# Side-chain swaps in an antibody Fv against a putative Fis-like DNA-binding protein

The target is a putative Fis-like DNA-binding protein from Betaproteobacteria: MMKQYFKDLDGEKPCDIYDMVVNCVEKPLLEVVMFHAQGNQTRAAELLGINRNTLRKKLQEHGIE

The starting Fv, with its heavy chain (HC) and light chain (LC) each numbered sequentially: VH: EVQLVQSGAEVKKPGASVKVSCKASGYISSLDVLHWVRQAPGQGLEWIGGILLSTSFSVYRRKFQGRVTMTADTSTSTVYMELSSLRSEDTAVYYCARLPLGTDEHVWGQGTLVTVSS VL: DVQVTQSPSSLSASVGDRVTITCRSSQSVQSSSGNNYLSWYLHKPGKAPQLLIYEASNRASGVPDRFSGSGSGTDFTLTISSLQPEDFATYYCMQTFISPYTFGQGTKVEIK

The two are predicted to dock like this:
């Protein structure tokens, strides 16, 4: 799996890899955290170590909110 | 004030499936999680799983994994729990519940009796 | 999984008695912020469970003050200071710290 990914890079910028990894893991992370917090955004933001406005933006970006 | 209203009692044969509905009336957030809990005769309360309304992301207790599916219809504020390959030990009252953290605003449905018999 | 063990499984008591029910979790259900994700419910046949105590010690709205909760981490107690006729029921603790969410096995309080 990771071997095939690096073969497909074909000289792409390093920031493409970073964004791709973050987007792949961020939505499931947010879903697990919102489930655990029972929808309470303040508690979810605390669990993630981010501020509430950042959390709300991420929830909207991933179609969760 | 949120209320949870469940579908009526069901009688099923072993091997069948059952689908229980739970409709929320009043305000409910798309970020809410609804839970399913059951109680078999003479037994305690048992958590089955829960569903995040906005995405239908679900977590199930391991013993039900593969037999239970939870879905949500946000347009009607209704959640469904389907349990397949029913056995006699699945005879129970099934409850849906909203159990928010940090408040006393817990709401339970009235319960749905599912009877599995030959 | 977090195991939750209640004690006793049942008890017989008279109106006016002080009743104590304990709940022990196999691991802490306390968050880093100090919140204890343990609730107490009252359950009567044919009725939905009724919340008594949330987050270990907070009495729910409309619950009489004879009900109190205490404890933290792994050890929790529900106390009924003076048992009333309507209190004969089965009591459950429930942890919601981490899935799967788990209940104690219940404590049936019966009239002597």
């Amino acid at each position: 799996m990771m071997k095939q990914y690096f073969k497909d890079l074909d000289g792409e910028k390093p920031c493409d890899i970073y964004d791709m990894v973050v987007n792949c893991v961020e939505k499931p992370l947010l879903e697990v955290v919102m489930f655990h917090a029972q929808g309470n955004q303040t508690r979810a933001a605390e669990l993630l170590g981010i501020n509430r406005n950042t959390l709300r933006k991420k929830l909207q970006e991933h179609g969760i909110e | 004030e949120v209320q949870l209203v469940q579908s009526g009692a069901e009688v099923k044969k072993p091997g069948a499936s059952v689908k229980v509905s739970c409709k929320a009336s009043g305000y409910i957030s798309s970020l809410d999680v609804l839970h399913w809990v059951r109680q078999a005769p003479g037994q305690g309360l048992e958590w089955i799983g829960g569903i995040l309304l906005s995405t239908s992301f679900s977590v199930y207790r391991r013993k039900f994994q593969g037999r239970v599916t939870m879905t949500a219809d946000t347009s009607t504020s209704t959640v469904y729990m389907e349990l397949s390959s029913l056995r006699s030990e699945d005879t129970a009252v099934y409850y849906c519940a909203r159990l928010p953290l940090g408040t006393d605003e817990h709401v339970w449905g009235q319960g749905t009796l599912v009877t599995v018999s030959s | 999984d977090v195991q939750v063990t209640q004690s006793p499984s049942s008890l017989s008591a008279s109106v006016g008695d002080r009743v104590t029910i304990t709940c022990r979790s196999s691991q802490s259900v306390q968050s880093s912020s100090g919140n204890n994700y343990l609730s107490w419910y009252l359950h009567k046949p044919g009725k939905a469970p009724q919340l008594l105590i949330y987050e270990a010690s907070n009495r729910a709205s409309g619950v009489p003050d004879r009900f109190s909760g205490s404890g933290s981490g792994t050890d929790f107690t529900l106390t009924i200071s003076s048992l009333q006729p309507e209190d004969f029921a089965t009591y459950y603790c429930m942890q919601t710290f981490i899935s799967p969410y788990t209940f104690g096995q219940g404590t049936k309080v019966e009239i002597k």

All structures and binding effects described here are computed predictions, not experimental measurements.

1. What is the expected binding outcome of LC S33N with LC Y101Q? Result: Probably unchanged binding. In CDR-L1, asparagine keeps the serine's hydrogen bond to target E46 and adds one through its backbone. In CDR-L3, glutamine gives up the tyrosine's hydrogen bond to target Q38, while LC I98 and S99 gain contacts around target F35 and H36. The gains and the loss may cancel, and the starting Fv remains the best design so far.

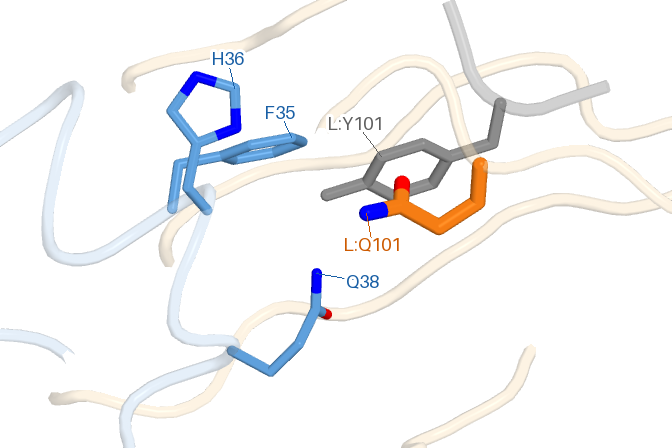
LC Y101Q beside target F35, H36 and Q38, with the old side chain gray, the new one orange and the target's residues blue, as in all close-ups. Each close-up shows one of several predicted models, with close polar atoms joined by dashes; the text goes by what most predictions agree on, which may be fewer bonds.

2. What is the predicted binding consequence of HC V33Y with LC S33K? Result: Decline, and a large one. Before the swaps, HC V33 in CDR-H1 rests against target F35 and Q38, and LC S33 hydrogen-bonds to target E46. Afterward the Fv cannot be placed reliably, so there are no new contacts to read. Tyrosine may be too bulky for the valine's space, but neither swap is tested alone. Both are dropped.

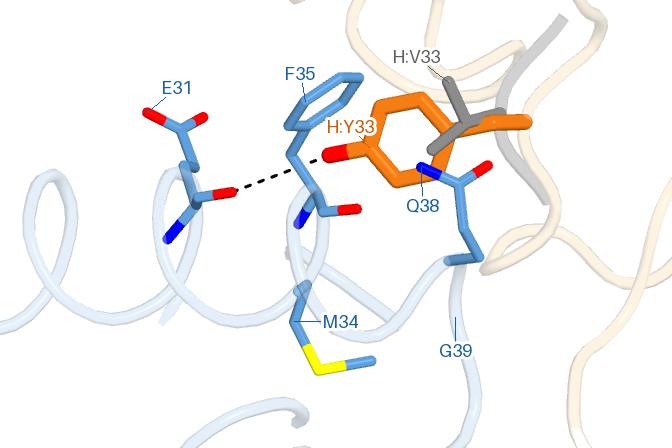
HC V33Y with target E31, M34, F35, Q38 and G39.

3. Should I expect HC S30G with HC D104S to leave binding intact, or change it? Result: Expect it to stay intact. In CDR-H1, the serine only grazes target E65, and the glycine only grazes target I64. HC position 104, in CDR-H3, makes no lasting contact as either aspartate or serine. These side chains appear to contribute little, and neither swap is kept.

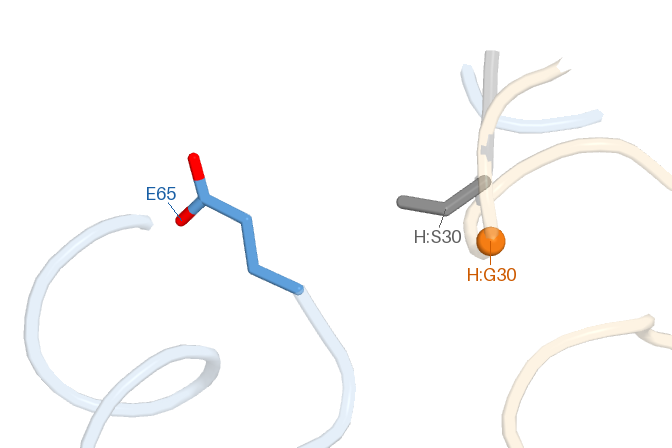
HC S30G with target E65.

4. True or false: relative to the best design so far, would LC Y37W favor binding? Result: False; predicted binding is about the same. This CDR-L1 tyrosine lies against target R43 and hydrogen-bonds to it. Tryptophan preserves the packing without the bond, which suggests that the bond is dispensable or that the larger ring makes up for it. The swap is set aside.

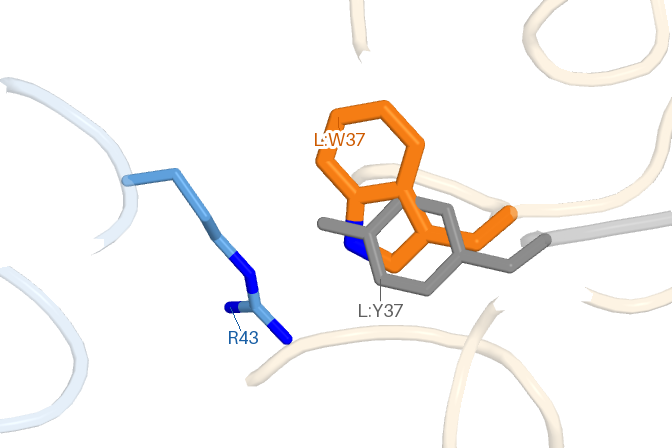
LC Y37W with target R43.

5. Can you tell whether LC S33Y damages or benefits the interface? Result: Neither; binding is predicted to hold. The serine's hydrogen bond to target E46 gives way to a tyrosine ring resting against the same residue. With asparagine also tolerated in candidate 1, this site seems to accept more than one kind of contact. Serine stays.

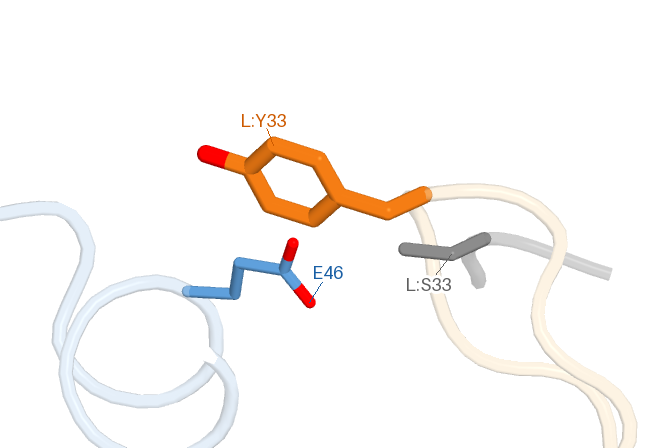
LC S33Y with target E46.

6. What happens to binding when the Fv carries HC S54A and LC V29L? Result: Predicted binding stays level. In CDR-H2, alanine lacks the hydroxyl that bonds to the backbone of target I64, but it packs against that residue instead. LC position 29, in CDR-L1, has no stable contact before or after, although nearby LC S32 and the backbone of LC S33 gain hydrogen bonds to target E46. The new contacts may offset the lost bond. Neither swap is kept.

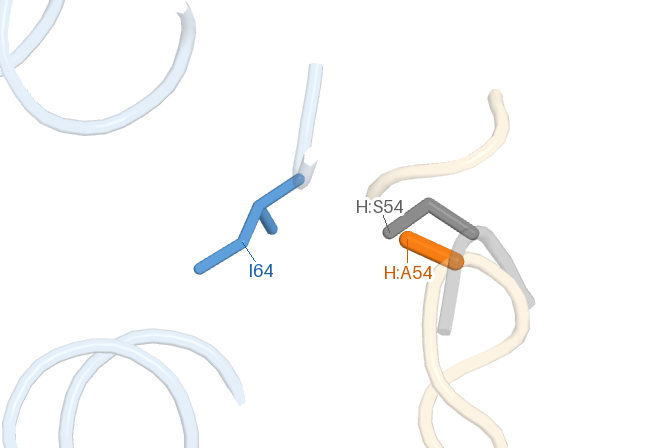
HC S54A with target I64.

7. What is the expected binding outcome of HC I51V with HC V59L? Result: Probably improved binding. Both sit in CDR-H2. Before and after, HC position 51 only brushes target F35, while HC position 59 packs against it. HC H35 now meets that ring too, and target H36 gains packing from LC I98 and a hydrogen bond from the LC S99 backbone. The longer leucine may fit the phenylalanine better, though this pair cannot separate the two effects. Both swaps enter the best design so far.

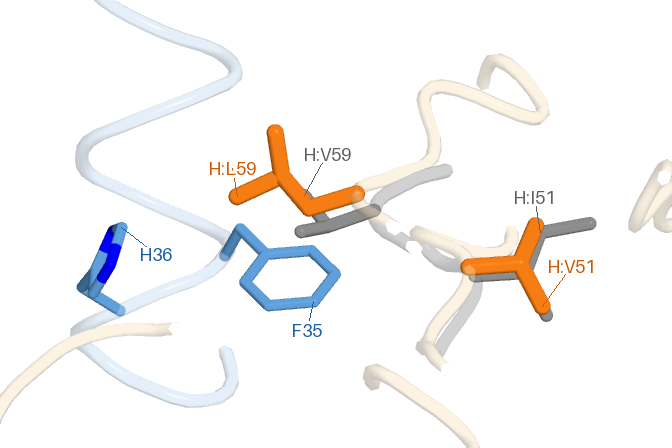
HC V59L and HC I51V with target F35 and H36.

8. What is the predicted binding consequence of LC Y37L? Result: Improvement. Leucine loses the tyrosine's hydrogen bond and hardly reaches target R43. However, LC E55 in CDR-L2 now forms a salt bridge with that arginine, and LC Y101 settles against target H36. A smaller side chain plausibly lets the opposite charges meet, which would also explain why bulky tryptophan brings no gain in candidate 4. The swap is carried forward.

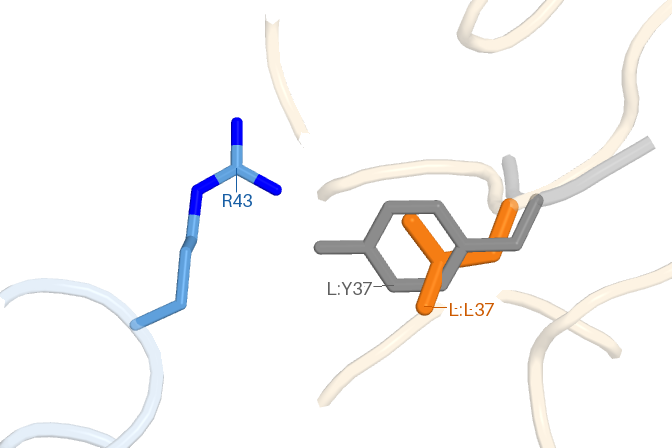
LC Y37L with target R43.

9. Should I expect LC S33N, on its own, to leave binding intact or change it? Result: Expect it to stay intact. Here asparagine loses the serine's hydrogen bond and only skims target R43 and E46. The salt bridge from LC E55 disappears, while LC S31 gains a hydrogen bond to target R43. The arginine can apparently change partners at little cost. The swap is not adopted.

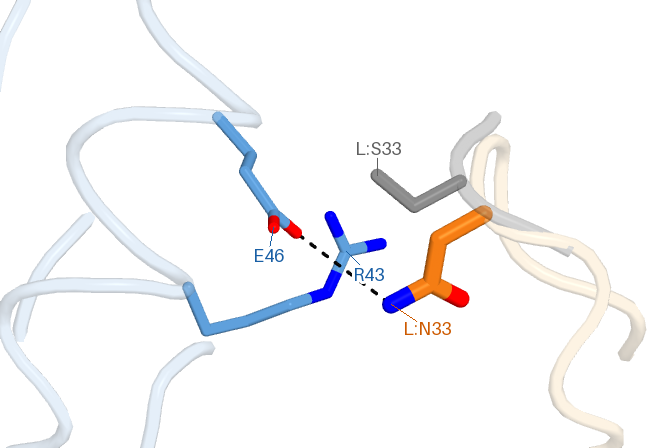
LC S33N with target R43 and E46.

10. True or false: relative to the best design so far, would HC L59V with HC L101N favor binding? Result: False; modelled binding is essentially unaffected. The restored valine still meets target F35, but HC W47 loses that contact, and LC I98 and S99 let go of target H36. In CDR-H3, HC L101 lies against target A37, Q38 and R43, whereas asparagine lies against target Q38 and N40. Both bond to target N40 through their backbone. A level result could hide opposing effects, and the pair is not kept.

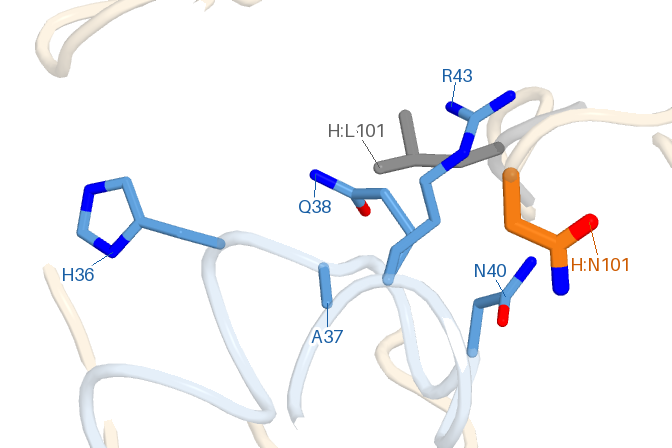
HC L101N with target H36, A37, Q38, N40 and R43.

11. Can you tell whether HC S54G with HC G102D damages or benefits the interface? Result: Binding is predicted to suffer. Glycine at HC position 54 loses the hydrogen bond to the target I64 backbone, though HC S30 picks one up. In CDR-H3, HC G102 scarcely meets target R43, while aspartate bonds to target N40. LC I98 also leaves target H36. The cost may come from glycine lacking the packing that alanine offers in candidate 6, or from putting a charge into CDR-H3. Both swaps are dropped.

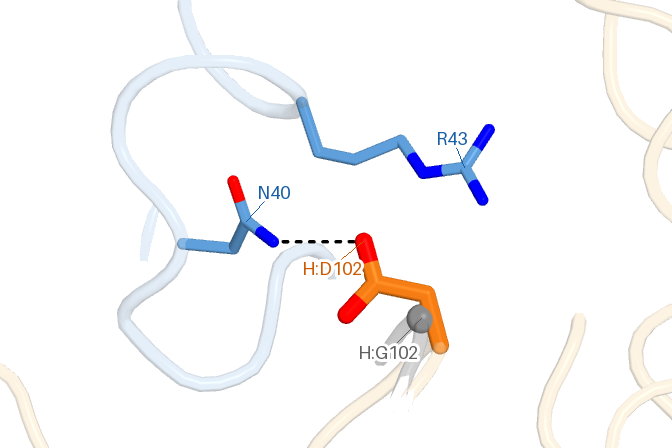
HC G102D with target N40 and R43.

12. What happens to binding when the Fv carries HC P100K and LC I98R? Result: Predicted binding deteriorates. The CDR-H3 proline lightly touches target Q38, and lysine makes only faint contact with target Q38 and G39. In CDR-L3, arginine gives up the isoleucine's packing against target H36, and the LC S99 backbone bond goes too. New packing of HC L31 on target L59 and HC H35 on target Q38 seems not to compensate. Removing proline may loosen its loop, but the cause is not isolated. Neither swap is kept.

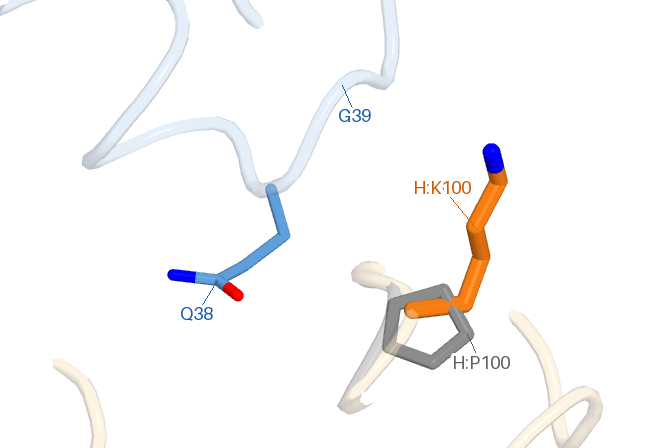
HC P100K with target Q38 and G39.

13. What is the expected binding outcome of HC L101N with LC I98R? Result: Probably improved binding. Asparagine again trades packing on target A37 and R43 for target N40, keeping the backbone bond and the contact with target Q38. Arginine again finds no steady partner, and target H36 loses LC I98 and S99 but gains a hydrogen bond from LC Y101. HC L31 also reaches target L59. An amide may suit this polar loop, and the partner swaps in candidates 10 and 12 may have masked a benefit, but neither swap earns the credit alone. Both are carried forward.

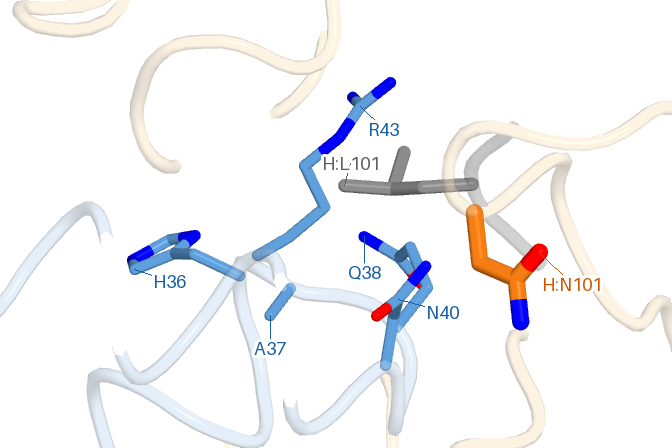
HC L101N with target H36, A37, Q38, N40 and R43.

14. What is the predicted binding consequence of HC F57H with HC L59F? Result: Decline, and a steep one. HC F57 in CDR-H2 spans target E31, V32 and F35, whereas the smaller, more polar histidine reaches only F35. At HC position 59, leucine meets target F35, but phenylalanine meets target Q38, and the Fv sits differently on the target. Together the swaps seem to disrupt the hydrophobic fit against this helix. Both are dropped.

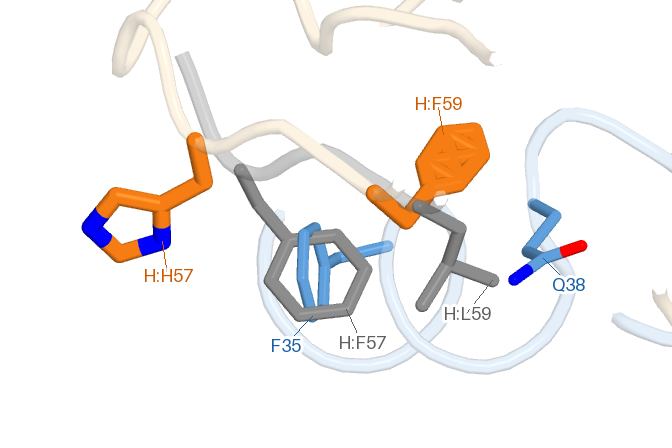
HC F57H and HC L59F with target F35 and Q38, the old binder laid onto the new pose.

15. Should I expect HC T55K with LC N35Q to leave binding intact, or change it? Result: Expect a change, much for the worse. HC T55 in CDR-H2 hydrogen-bonds to target E31 and nestles against target E31 and I64, while LC N35 in CDR-L1 only brushes target R43 and E46. The swapped Fv has no trustworthy placement, so its contacts cannot explain the result. Lysine may be too long here despite the nearby negative charge, though the glutamine could contribute. Neither swap is kept.

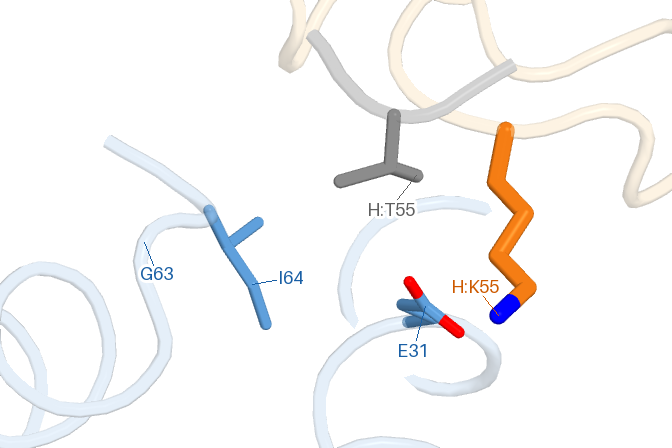
HC T55K with target E31, G63 and I64.

The best design overall is candidate 13, which carries HC I51V, V59L and L101N with LC Y37L and I98R. It is predicted to bind far better than the starting Fv, with a confidently modelled interface.

Its sequence is: VH: EVQLVQSGAEVKKPGASVKVSCKASGYISSLDVLHWVRQAPGQGLEWIGGVLLSTSFSLYRRKFQGRVTMTADTSTSTVYMELSSLRSEDTAVYYCARLPNGTDEHVWGQGTLVTVSS VL: DVQVTQSPSSLSASVGDRVTITCRSSQSVQSSSGNNLLSWYLHKPGKAPQLLIYEASNRASGVPDRFSGSGSGTDFTLTISSLQPEDFATYYCMQTFRSPYTFGQGTKVEIK

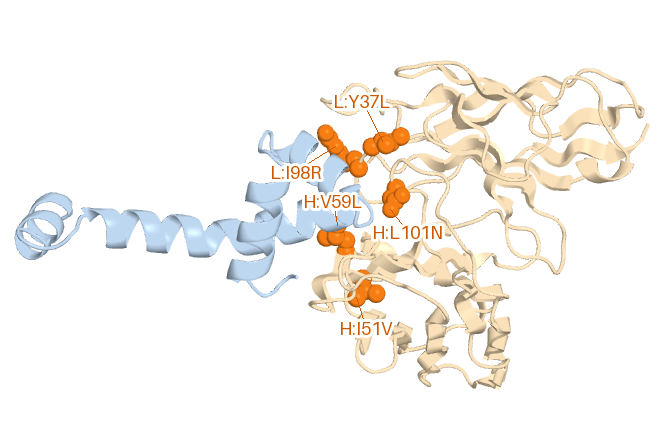
The whole final complex, with the target pale blue, the binder pale orange and the side chains that differ from the start shown as orange spheres.

Against this target, the predictions favor a close hydrophobic fit around target F35, supplied by HC V33, W47, F57 and L59, with HC L31 covering target M34, L59 and I64. They favor polar partners around that core: HC T55 for target E31, HC H35 and LC Y101 for target Q38, LC Y101 again for target H36, and HC N101 for target N40. Near target R43 they prefer leucine to an aromatic ring at LC position 37, apparently leaving room for acidic LC E55.

LC position 33 accepts serine, asparagine or tyrosine with little predicted change, and an extra hydrogen bond is no guarantee of a gain. The warnings all come from paired swaps and are therefore tentative. The predictions argue most strongly against bulky side chains at HC positions 33 and 55 and against reshaping HC F57 and L59 together. They also disfavor the pairs that replace HC P100 or G102 with a charged residue.